# Fitting a minibinder to a greasy, charge-rimmed site on PhoU

Nonpolar side chains favor burial, while charged ones resist losing their water unless they find a partner. A binder must reconcile the two on this target, the phosphate-specific transport system accessory protein PhoU from a Phycisphaerales bacterium, where exposed leucines and a phenylalanine lie among acids and arginines.

Target sequence: MSSLPVELTKLRRMLLSMGAEVEQRVNEALDSLLRHDLRLAEKVRRGDDVIDKMDVDVEAECVEILALHQPVARDLRYVLAALRINADLERIADLARGIAKRAIKLEHEKQIDRPPALVQMAGAVRSMVADALKALADQDEPLARSIRRRDLIVDDHYKQLMSWSVDTVAAQGEDAKAIIDTLSIVRAMERMADLTTNIAEATIFSIAGEVVRHTPV

Starting 92-residue binder: MRRRRRRRRKLRRAKKILRNIFEQIGLEKIGSEEEFKERFNEFLEKLDKVLSKVVEDPSKTKEIVEEGFSSMPEWVKWLLPIIPRIVRRVLS

Here is the predicted structure of the unmutated complex.
């Protein structure tokens, strides 16, 4: 007997649980980088099946609801948004694993001074992920709409880090591996921010039916 | 071969799901009944072509979907990432 309201409640719980796991992985990856915590980085890099299984289960529940209950209006929009958000969350988790992998490499390379923009970018990304998931959980349209402006802050830090990398390569040729691995991390964080804006846009779609495009800066 | 026939049967379920999605969202986005019928028929024709290509090469589902719906309005393009997930789930 699973009624549509029961299945939607189940889907909401599953999606939010996956969001919480992904957020934890992001925070652990960034902490491992910023604190030089090799054991934490290895934990995140190795990962486990949990997020992969949650991804499969959310997708299966979405498709089951679509096939058996033929939801309409707001309910349909929520299920469609969940499928998009689910995919974005899985990609964010994969990026977190990649950050941890690069953090491990950095600990085995010649240490370079890290610019303040790296810490600032990590903080901004962490905050965006947390607030996008809060907006989803609370169906908070104003909070979801605010995420795009905060992506501009991440873009600004990205530009500073690109400038830093050019200056550092010019001054220190033999540190190329560490700079390359740092840039890989910076690109992963920028991609996380982009995916986080996609999550916010899907949340807006679920609430208001509006298709909101990410506007490049 | 026999795998292609099995895939076609499974994809009828995907077509039903996607038809319903486009019908309901299209009614919200398209005010004219005449325009809706035209766009809905266009979507169904494109969907048939897309699913036929997916039968032949399921590993290219994402690319086939993106190409097959590339000329559709932005609200349809917002749905494009969802379509391969539904198709692959139904085939699995």
């Amino acid at each position: 007997m699973s009624s549509l309201p029961v299945e939607l409640t189940k889907l909401r719980r599953m999606l939010l649980s996956m969001g919480a796991e992904v957020e934890q992985r992001v925070n652990e990856a960034l902490d491992s980088l910023l604190r030089h915590d090799l054991r934490l980085a290895e934990k995140v890099r190795r990962g486990d099946d949990v997020i992969d299984k949650m991804d499969v289960d959310v997708e299966a529940e979405c498709v089951e609801i679509l096939a058996l209950h033929q939801p309409v209006a707001r309910d349909l929009r929520y299920v469609l948004a969940a499928l998009r958000i689910n995919a974005d969350l899985e990609r964010i988790a994969d990026l977190a694993r990649g950050i941890a992998k690069r953090a491990i490499k950095l600990e085995h390379e010649k240490q370079i001074d890290r610019p303040p923009a790296l810490v600032q970018m990590a903080g901004a990304v962490r905050s965006m992920v947390a607030d996008a998931l809060k907006a989803l959980a609370d169906q908070d349209e104003p909070l979801a709409r605010s995420i795009r402006r905060r992506d501009l802050i991440v873009d600004d830090h990205y530009k500073q880090l690109m400038s830093w990398s050019v200056d550092t390569v010019a001054a220190q040729g033999e540190d190329a591996k560490a700079i390359i691995d740092t840039l890989s991390i910076v690109r992963a964080m920028e991609r996380m921010a982009d995916l986080t804006t996609n999550i916010a846009e899907a949340t807006i779609f679920s609430i208001a039916g509006e298709v909101v495009r990410h506007t490049p800066v | 071969m026999r795998r292609r026939r099995r895939r076609r049967r499974k994809l009828r379920r995907a077509k039903k799901i996607l038809r319903n999605i486009f019908e309901q969202i299209g009614l919200e986005k398209i005010g004219s009944e005449e325009e809706f019928k035209e766009r809905f028929n266009e979507f169904l024709e494109k969907l048939d072509k897309v699913l036929s290509k997916v039968v032949e090469d399921p590993s290219k589902t994402k690319e086939i979907v993106e190409e097959g719906f590339s000329s559709m309005p932005e609200w349809v393009k917002w749905l494009l990432p969802i379509i391969p997930r539904i198709v692959r789930r139904v085939l699995s």

All structures and binding outcomes here were predicted from models, not measured. The binder met the site with helices 1 and 4. Each variant changed the running best, initially the starting design. Residues belong to the binder unless marked as the target's.

## 1. I17L, I21L, R85L

I17 and I21 lay against target L66, also reaching target A67 and L80 respectively, while R85 formed salt bridges with target D55 and E59. In terms of predicted binding, this variant was a large step backward.

No reliable pose emerged, so the contacts offered no explanation. Leucine branches differently from isoleucine and lacks arginine's charge, but the changes could not be judged separately.

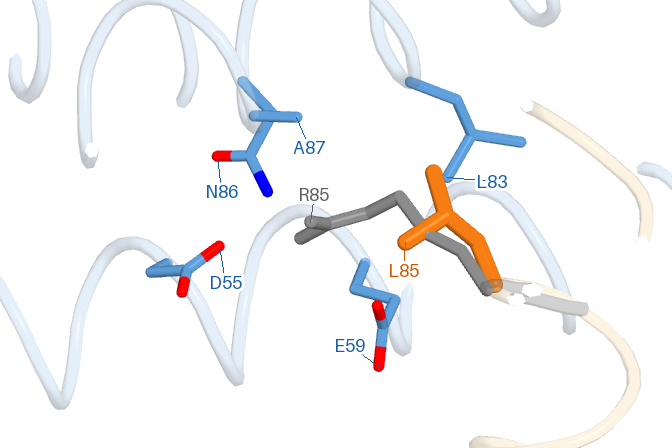
R85L near target D55 and E59, with the variant overlaid on the earlier pose (old side chain gray, new orange, target blue). In every panel, a dashed line is a polar contact in that particular model; a bond that most other predictions lack is treated as absent in the text.

## 2. I17A, I21V, I86M

I17 and I21 covered target L66, and I86 rested on target L83. The changes rendered the modelled binder far less sticky.

Again the pose was uncertain. Shortening both helix 1 isoleucines may have left too little nonpolar surface to seat that helix, though methionine could have contributed.

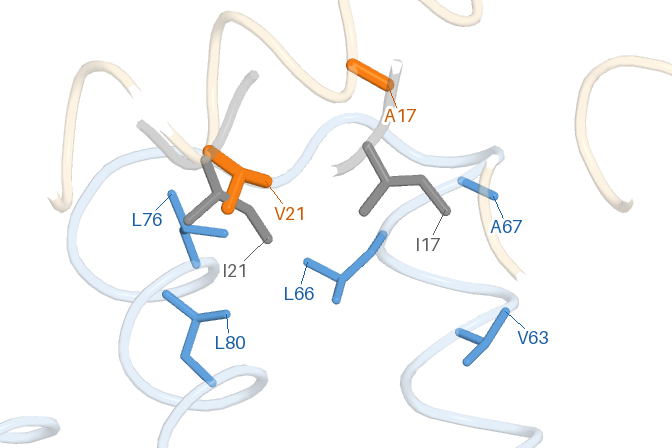
I21V and I17A near target L66, A67 and L80.

## 3. N20S, K29H, I82M

N20 grazed target Q70 and P71, K29 hydrogen-bonded to the target G209 backbone, and I82 sat against target L80, L83 and R84. The prediction placed this variant far below the running best.

S20 had no lasting contact, and H29 traded the hydrogen bond for contact with target V211. M82 kept the same partners, but I25 left target L76, suggesting a disturbed nonpolar fit.

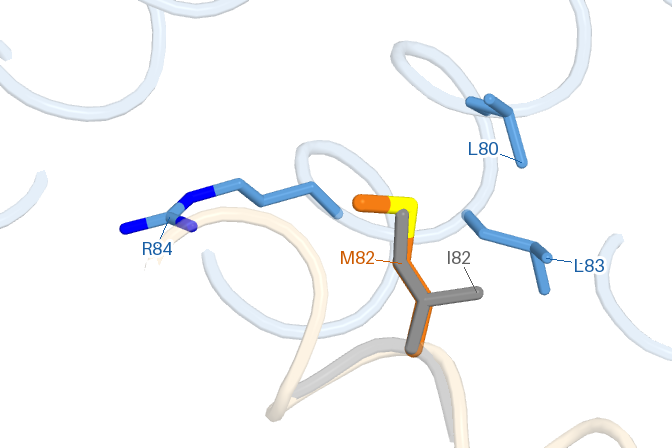
I82M beside target L80, L83 and R84.

## 4. I82V, R85H, I86V

I82 and I86 shared target L83, and R85 paired with target D55 and E59. Against the running best, this variant likely lost on predicted binding.

V82 held only target L80, and V86 merely brushed target V63. H85 hydrogen-bonded to target E59 and touched target L83. Trimming two neighboring isoleucines together may have left this patch underfilled.

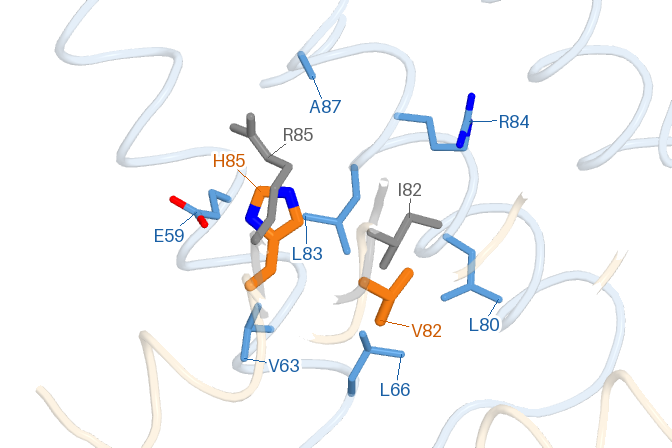
R85H and I82V near target E59, L80 and L83.

## 5. R13N, W75I, W78Y

R13 and W75 skimmed target A67 and V211 respectively. W78 lay across target R84, A202, F205 and V211, with a backbone hydrogen bond to that arginine. Computed affinity turned out much lower.

N13 and I75 found no stable partners. Y78 kept the hydrogen bond but packed only against target V211, perhaps because its hydroxyl suited the largely nonpolar hollow poorly.

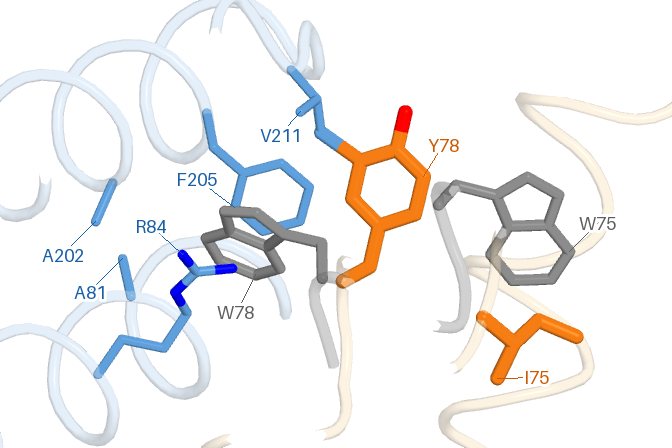
W78Y and W75I near target R84, F205 and V211.

## 6. I25V, E28M, I82L

I25 touched target L76 and L80, E28 formed a salt bridge with target R77, and I82 met target L80, L83 and R84. For predicted binding, this was a major setback.

The binder shifted. V25 scarcely reached target L80, L82 moved to target L66, and M28 lay against target R77 without balancing its charge. Keeping side chains greasy apparently did not preserve their fit.

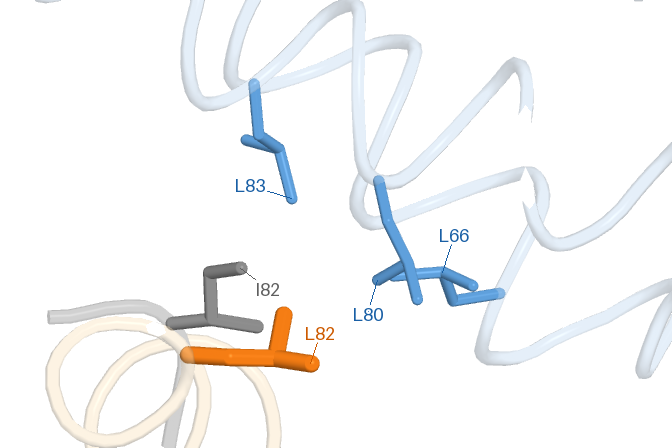
I82L near target L66, L80 and L83, with the old binder overlaid on the new pose.

## 7. E28R, K29Y, R89M

E28 paired with target R77, K29 bonded to the target G209 backbone, and R89 covered target A60 and V63. These changes left the binder much less sticky in the model.

Y29 still bonded to target backbone and M89 kept the same neighbors. R28 also found backbone hydrogen bonds, but brought a positive charge close to target R77. Swapping attraction for repulsion was the likeliest cost.

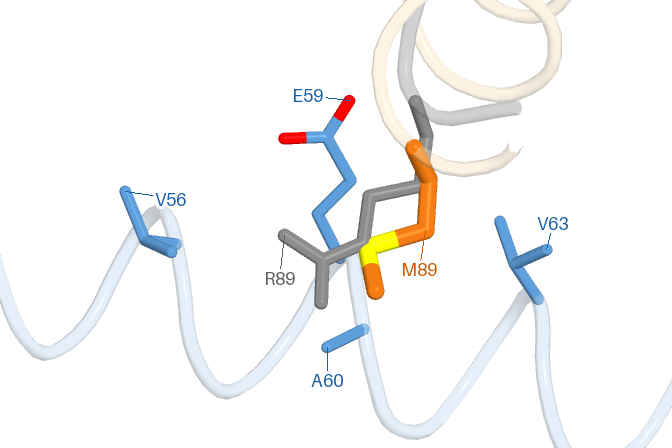
R89M beside target E59, A60 and V63.

## 8. W78F, I82V, R89H

W78 occupied the hollow by target F205, I82 touched target L80, L83 and R84, and R89 lay over target A60 and V63. The prediction put this variant above the running best, and all three changes were carried forward.

F78 kept the backbone hydrogen bond and packed against target R84, E201, F205 and V211. V82 held target L80 and L83, and H89 hydrogen-bonded to target E64. Unchanged L79 now reached target L80 and F205, and R88 paired with target D55. Smaller side chains may together have let helix 4 settle closer.

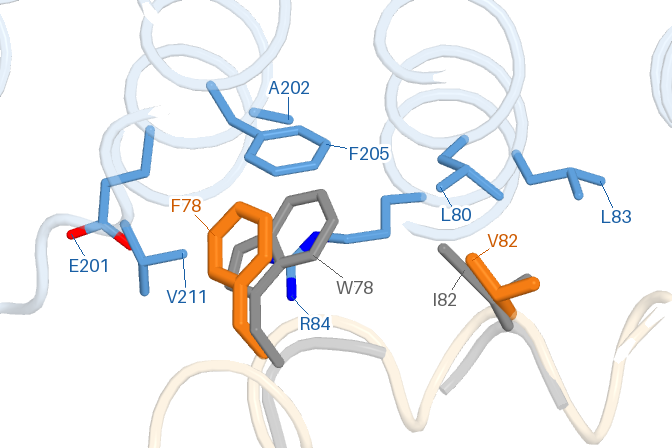
W78F and I82V among target L80, L83, R84 and F205.

## 9. I25W, F78V, R85N

I25 rested on target L76 and L80, F78 on target F205 and its neighbors, and R85 bridged to target D55 and E59. Against the new running best, this variant likely lost heavily on computed binding.

No dependable pose was found. Crowding at position 25 and a cavity at 78 were plausible causes, but remained guesses.

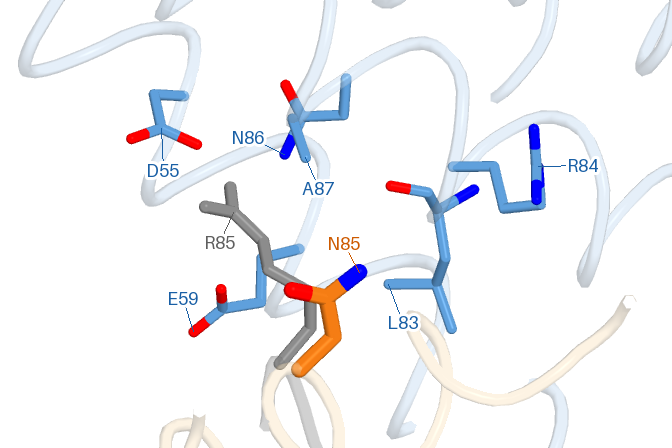
R85N near target D55 and E59, with the variant overlaid on the earlier pose.

## 10. E74S, F78W, H89R

E74 lightly touched target V211 and R213, F78 lay against target F205, and H89 bonded to target E64. Predicted affinity came out lower.

S74 stayed peripheral, while W78 and R89 largely resumed their starting contacts. The bond to target E64 vanished, L79 left target F205, and V82 left target L80. This suggested that valine at 82 worked best alongside F78, H89 or both, though E74S clouded the comparison.

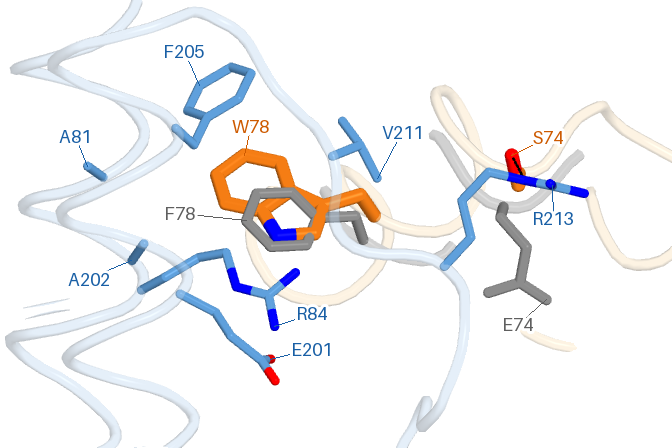
F78W and E74S near target F205, V211 and R213.

## 11. R85H, R88I, H89T

R85 and R88 both paired with target D55 and E59, and H89 touched target E59, A60, V63 and E64. In predicted binding, the variant fell a long way behind.

H85 and T89 hydrogen-bonded to target E59, but I88 made no lasting contact. Losing the salt bridges together with histidine's broader coverage at 89 may have loosened this end of helix 4.

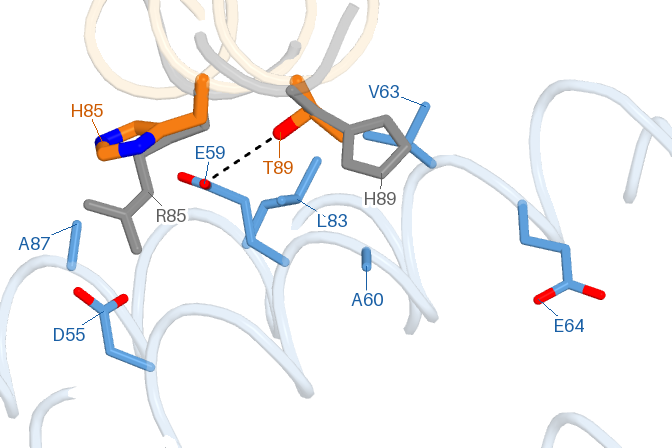
R85H and H89T near target D55, E59 and V63.

## 12. R13K, N20H, K29Q

R13 now formed a salt bridge with target E64, N20 grazed target Q70, and K29 bonded to the target G209 backbone. The changes made the modelled binder stickier, and all three joined the running best.

K13 gave up the salt bridge and Q29 kept the backbone bond. H20 lay against target Q70 and hydrogen-bonded to the backbone of target Q70 and P71, while I25 reached target F205. Histidine's grip on the loop was a plausible source of the gain, though it was not tested alone.

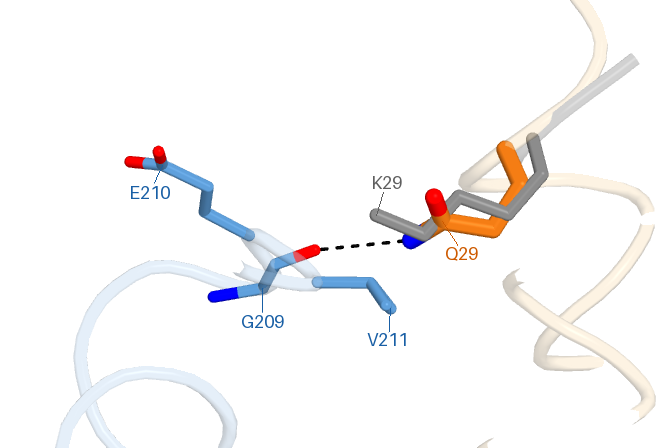
K29Q beside target G209, E210 and V211.

## 13. G31K, L44E, D57N

G31 and D57 sat in loops and L44 in helix 2, none in sustained contact with the target. The prediction placed this variant about level with the running best, which was retained.

The new residues also stayed clear of the target, probably explaining the tie, although V82 slipped off target L80.

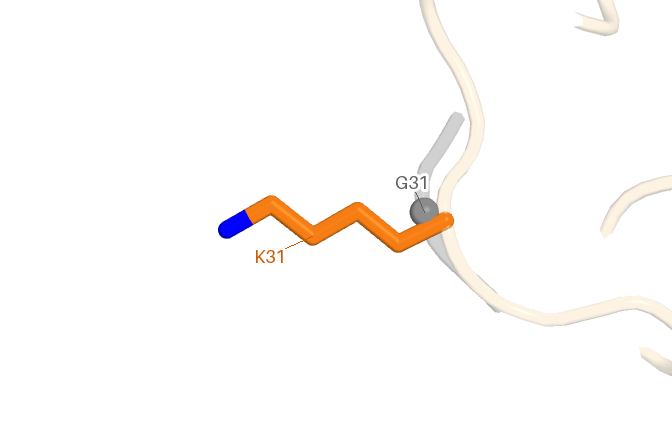
G31K, with no target residue close enough to draw.

## 14. Q24T, E28Q, F78D

Q24 lay on target V72 and L76, E28 paired with target R77, and F78 filled the hollow by target F205. Against the running best, the variant likely lost by a wide margin in modelled binding.

T24 kept its partners, but Q28 only skimmed target A73 and R77, and D78 hardly touched target R84. I25 also lost target L80 and F205. Removing both a salt bridge and an aromatic anchor probably destabilized this side of the interface.

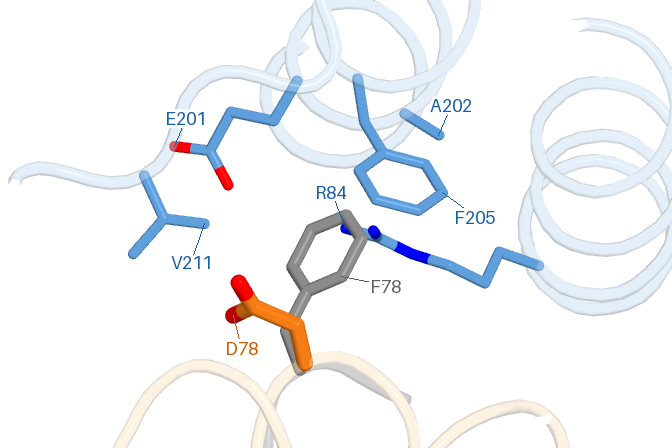
F78D near target R84, E201 and F205.

## 15. E28R, Q29A, F78Y

E28 engaged target R77, Q29 the target G209 backbone, and F78 target F205 and its surroundings. Expected affinity turned out far lower.

R28 and A29 had no stable contacts. Y78 retained target R84 and V211 but missed target F205, as in variant 5, and I25 and L79 lost that ring too. The hydroxyl again looked ill suited, though the missing salt bridge could have mattered as much.

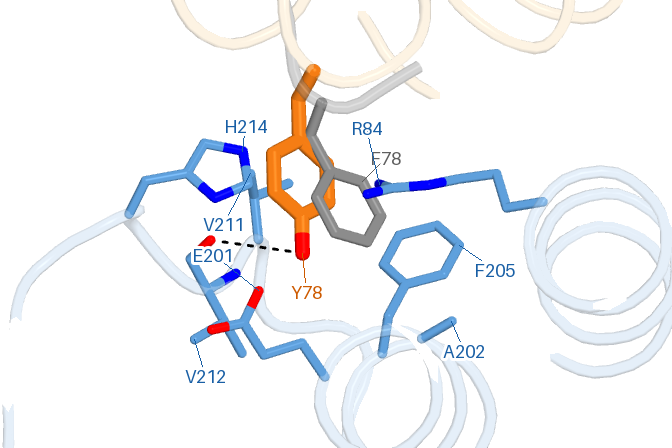
F78Y near target R84, F205 and V211.

## 16. K16F, R85L, R88Q

K16 brushed target Q70, R85 paired with target D55 and E59, and R88 with target E59. In predicted binding, this was neither a clear gain nor a loss, and the changes were not kept.

F16 packed against target Q70 and L85 against target L83, while Q88 found no steady partner. New packing may have offset the lost salt bridges, or those exposed pairs contributed little. Either way, R85L alone seemed an unlikely explanation for variant 1.

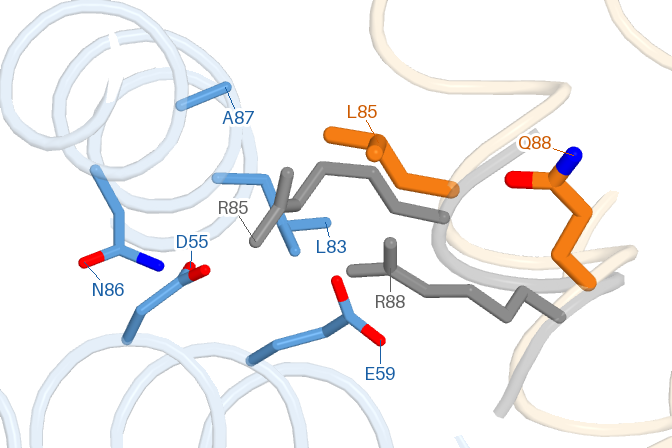
R85L and R88Q near target D55, E59 and L83.

## 17. H20F, L79I, P81A

H20 bonded to the backbone of target Q70 and P71, L79 touched target L80 and F205, and P81 grazed target R84. The changes rendered the binder less sticky in the prediction.

F20 lay on the loop but could not hydrogen-bond, and I79 lost contact. A81 packed against target R84, while F78 lost its backbone bond there. Ring shape alone seemed insufficient at 20, though the helix 4 changes may have shared the cost.

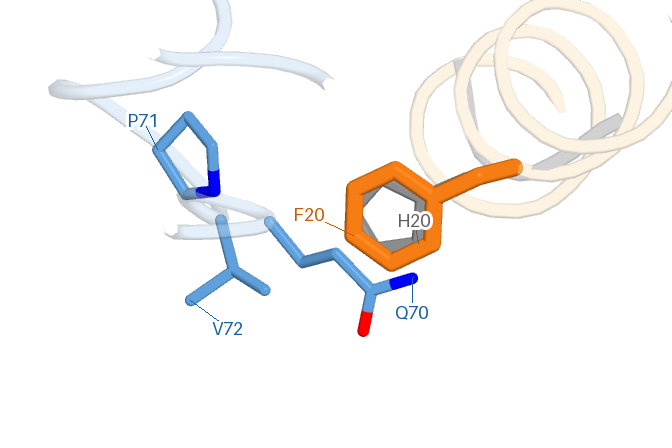
H20F beside target Q70, P71 and V72.

## What this target wants

The best design was variant 12, carrying R13K, N20H, K29Q, W78F, I82V and R89H. It was predicted to bind far better than the start, with a confidently modelled interface.

Final sequence: MRRRRRRRRKLRKAKKILRHIFEQIGLEQIGSEEEFKERFNEFLEKLDKVLSKVVEDPSKTKEIVEEGFSSMPEWVKFLLPVIPRIVRHVLS

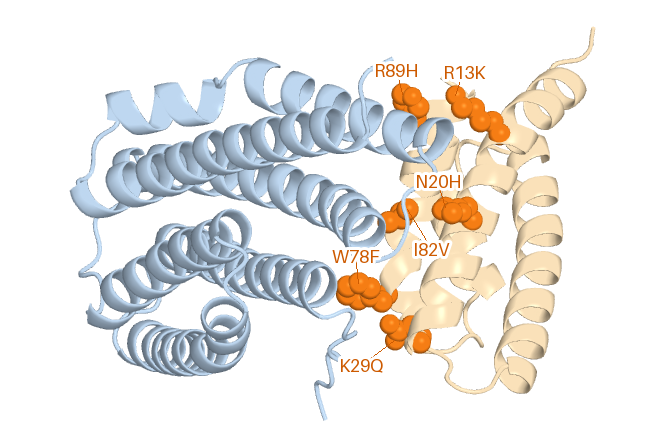
The final complex, with the target pale blue, the binder pale orange and side chains that differ from the start as orange spheres.

Because changes came in groups, each preference is an inference. The predictions favored a closely fitted nonpolar core: I17, I21 and I25 along target L66, L76 and L80; L79, V82 and I86 over target L80 and L83; and F78 against target F205.

Around that core, they favored an acid at 28 facing target R77, a hydrogen-bonding ring at 20 for the target Q70–P71 backbone, a donor such as glutamine at 29 for target G209, and histidine at 89 over target A60 and V63. Arginines at 85 and 88 complemented the target's acidic patch but appeared replaceable in one combination.

The predictions argued against reshaping the helix 1 isoleucines, putting leucine or methionine at 82, removing or reversing the charge at 28, and placing tyrosine, valine or aspartate at 78.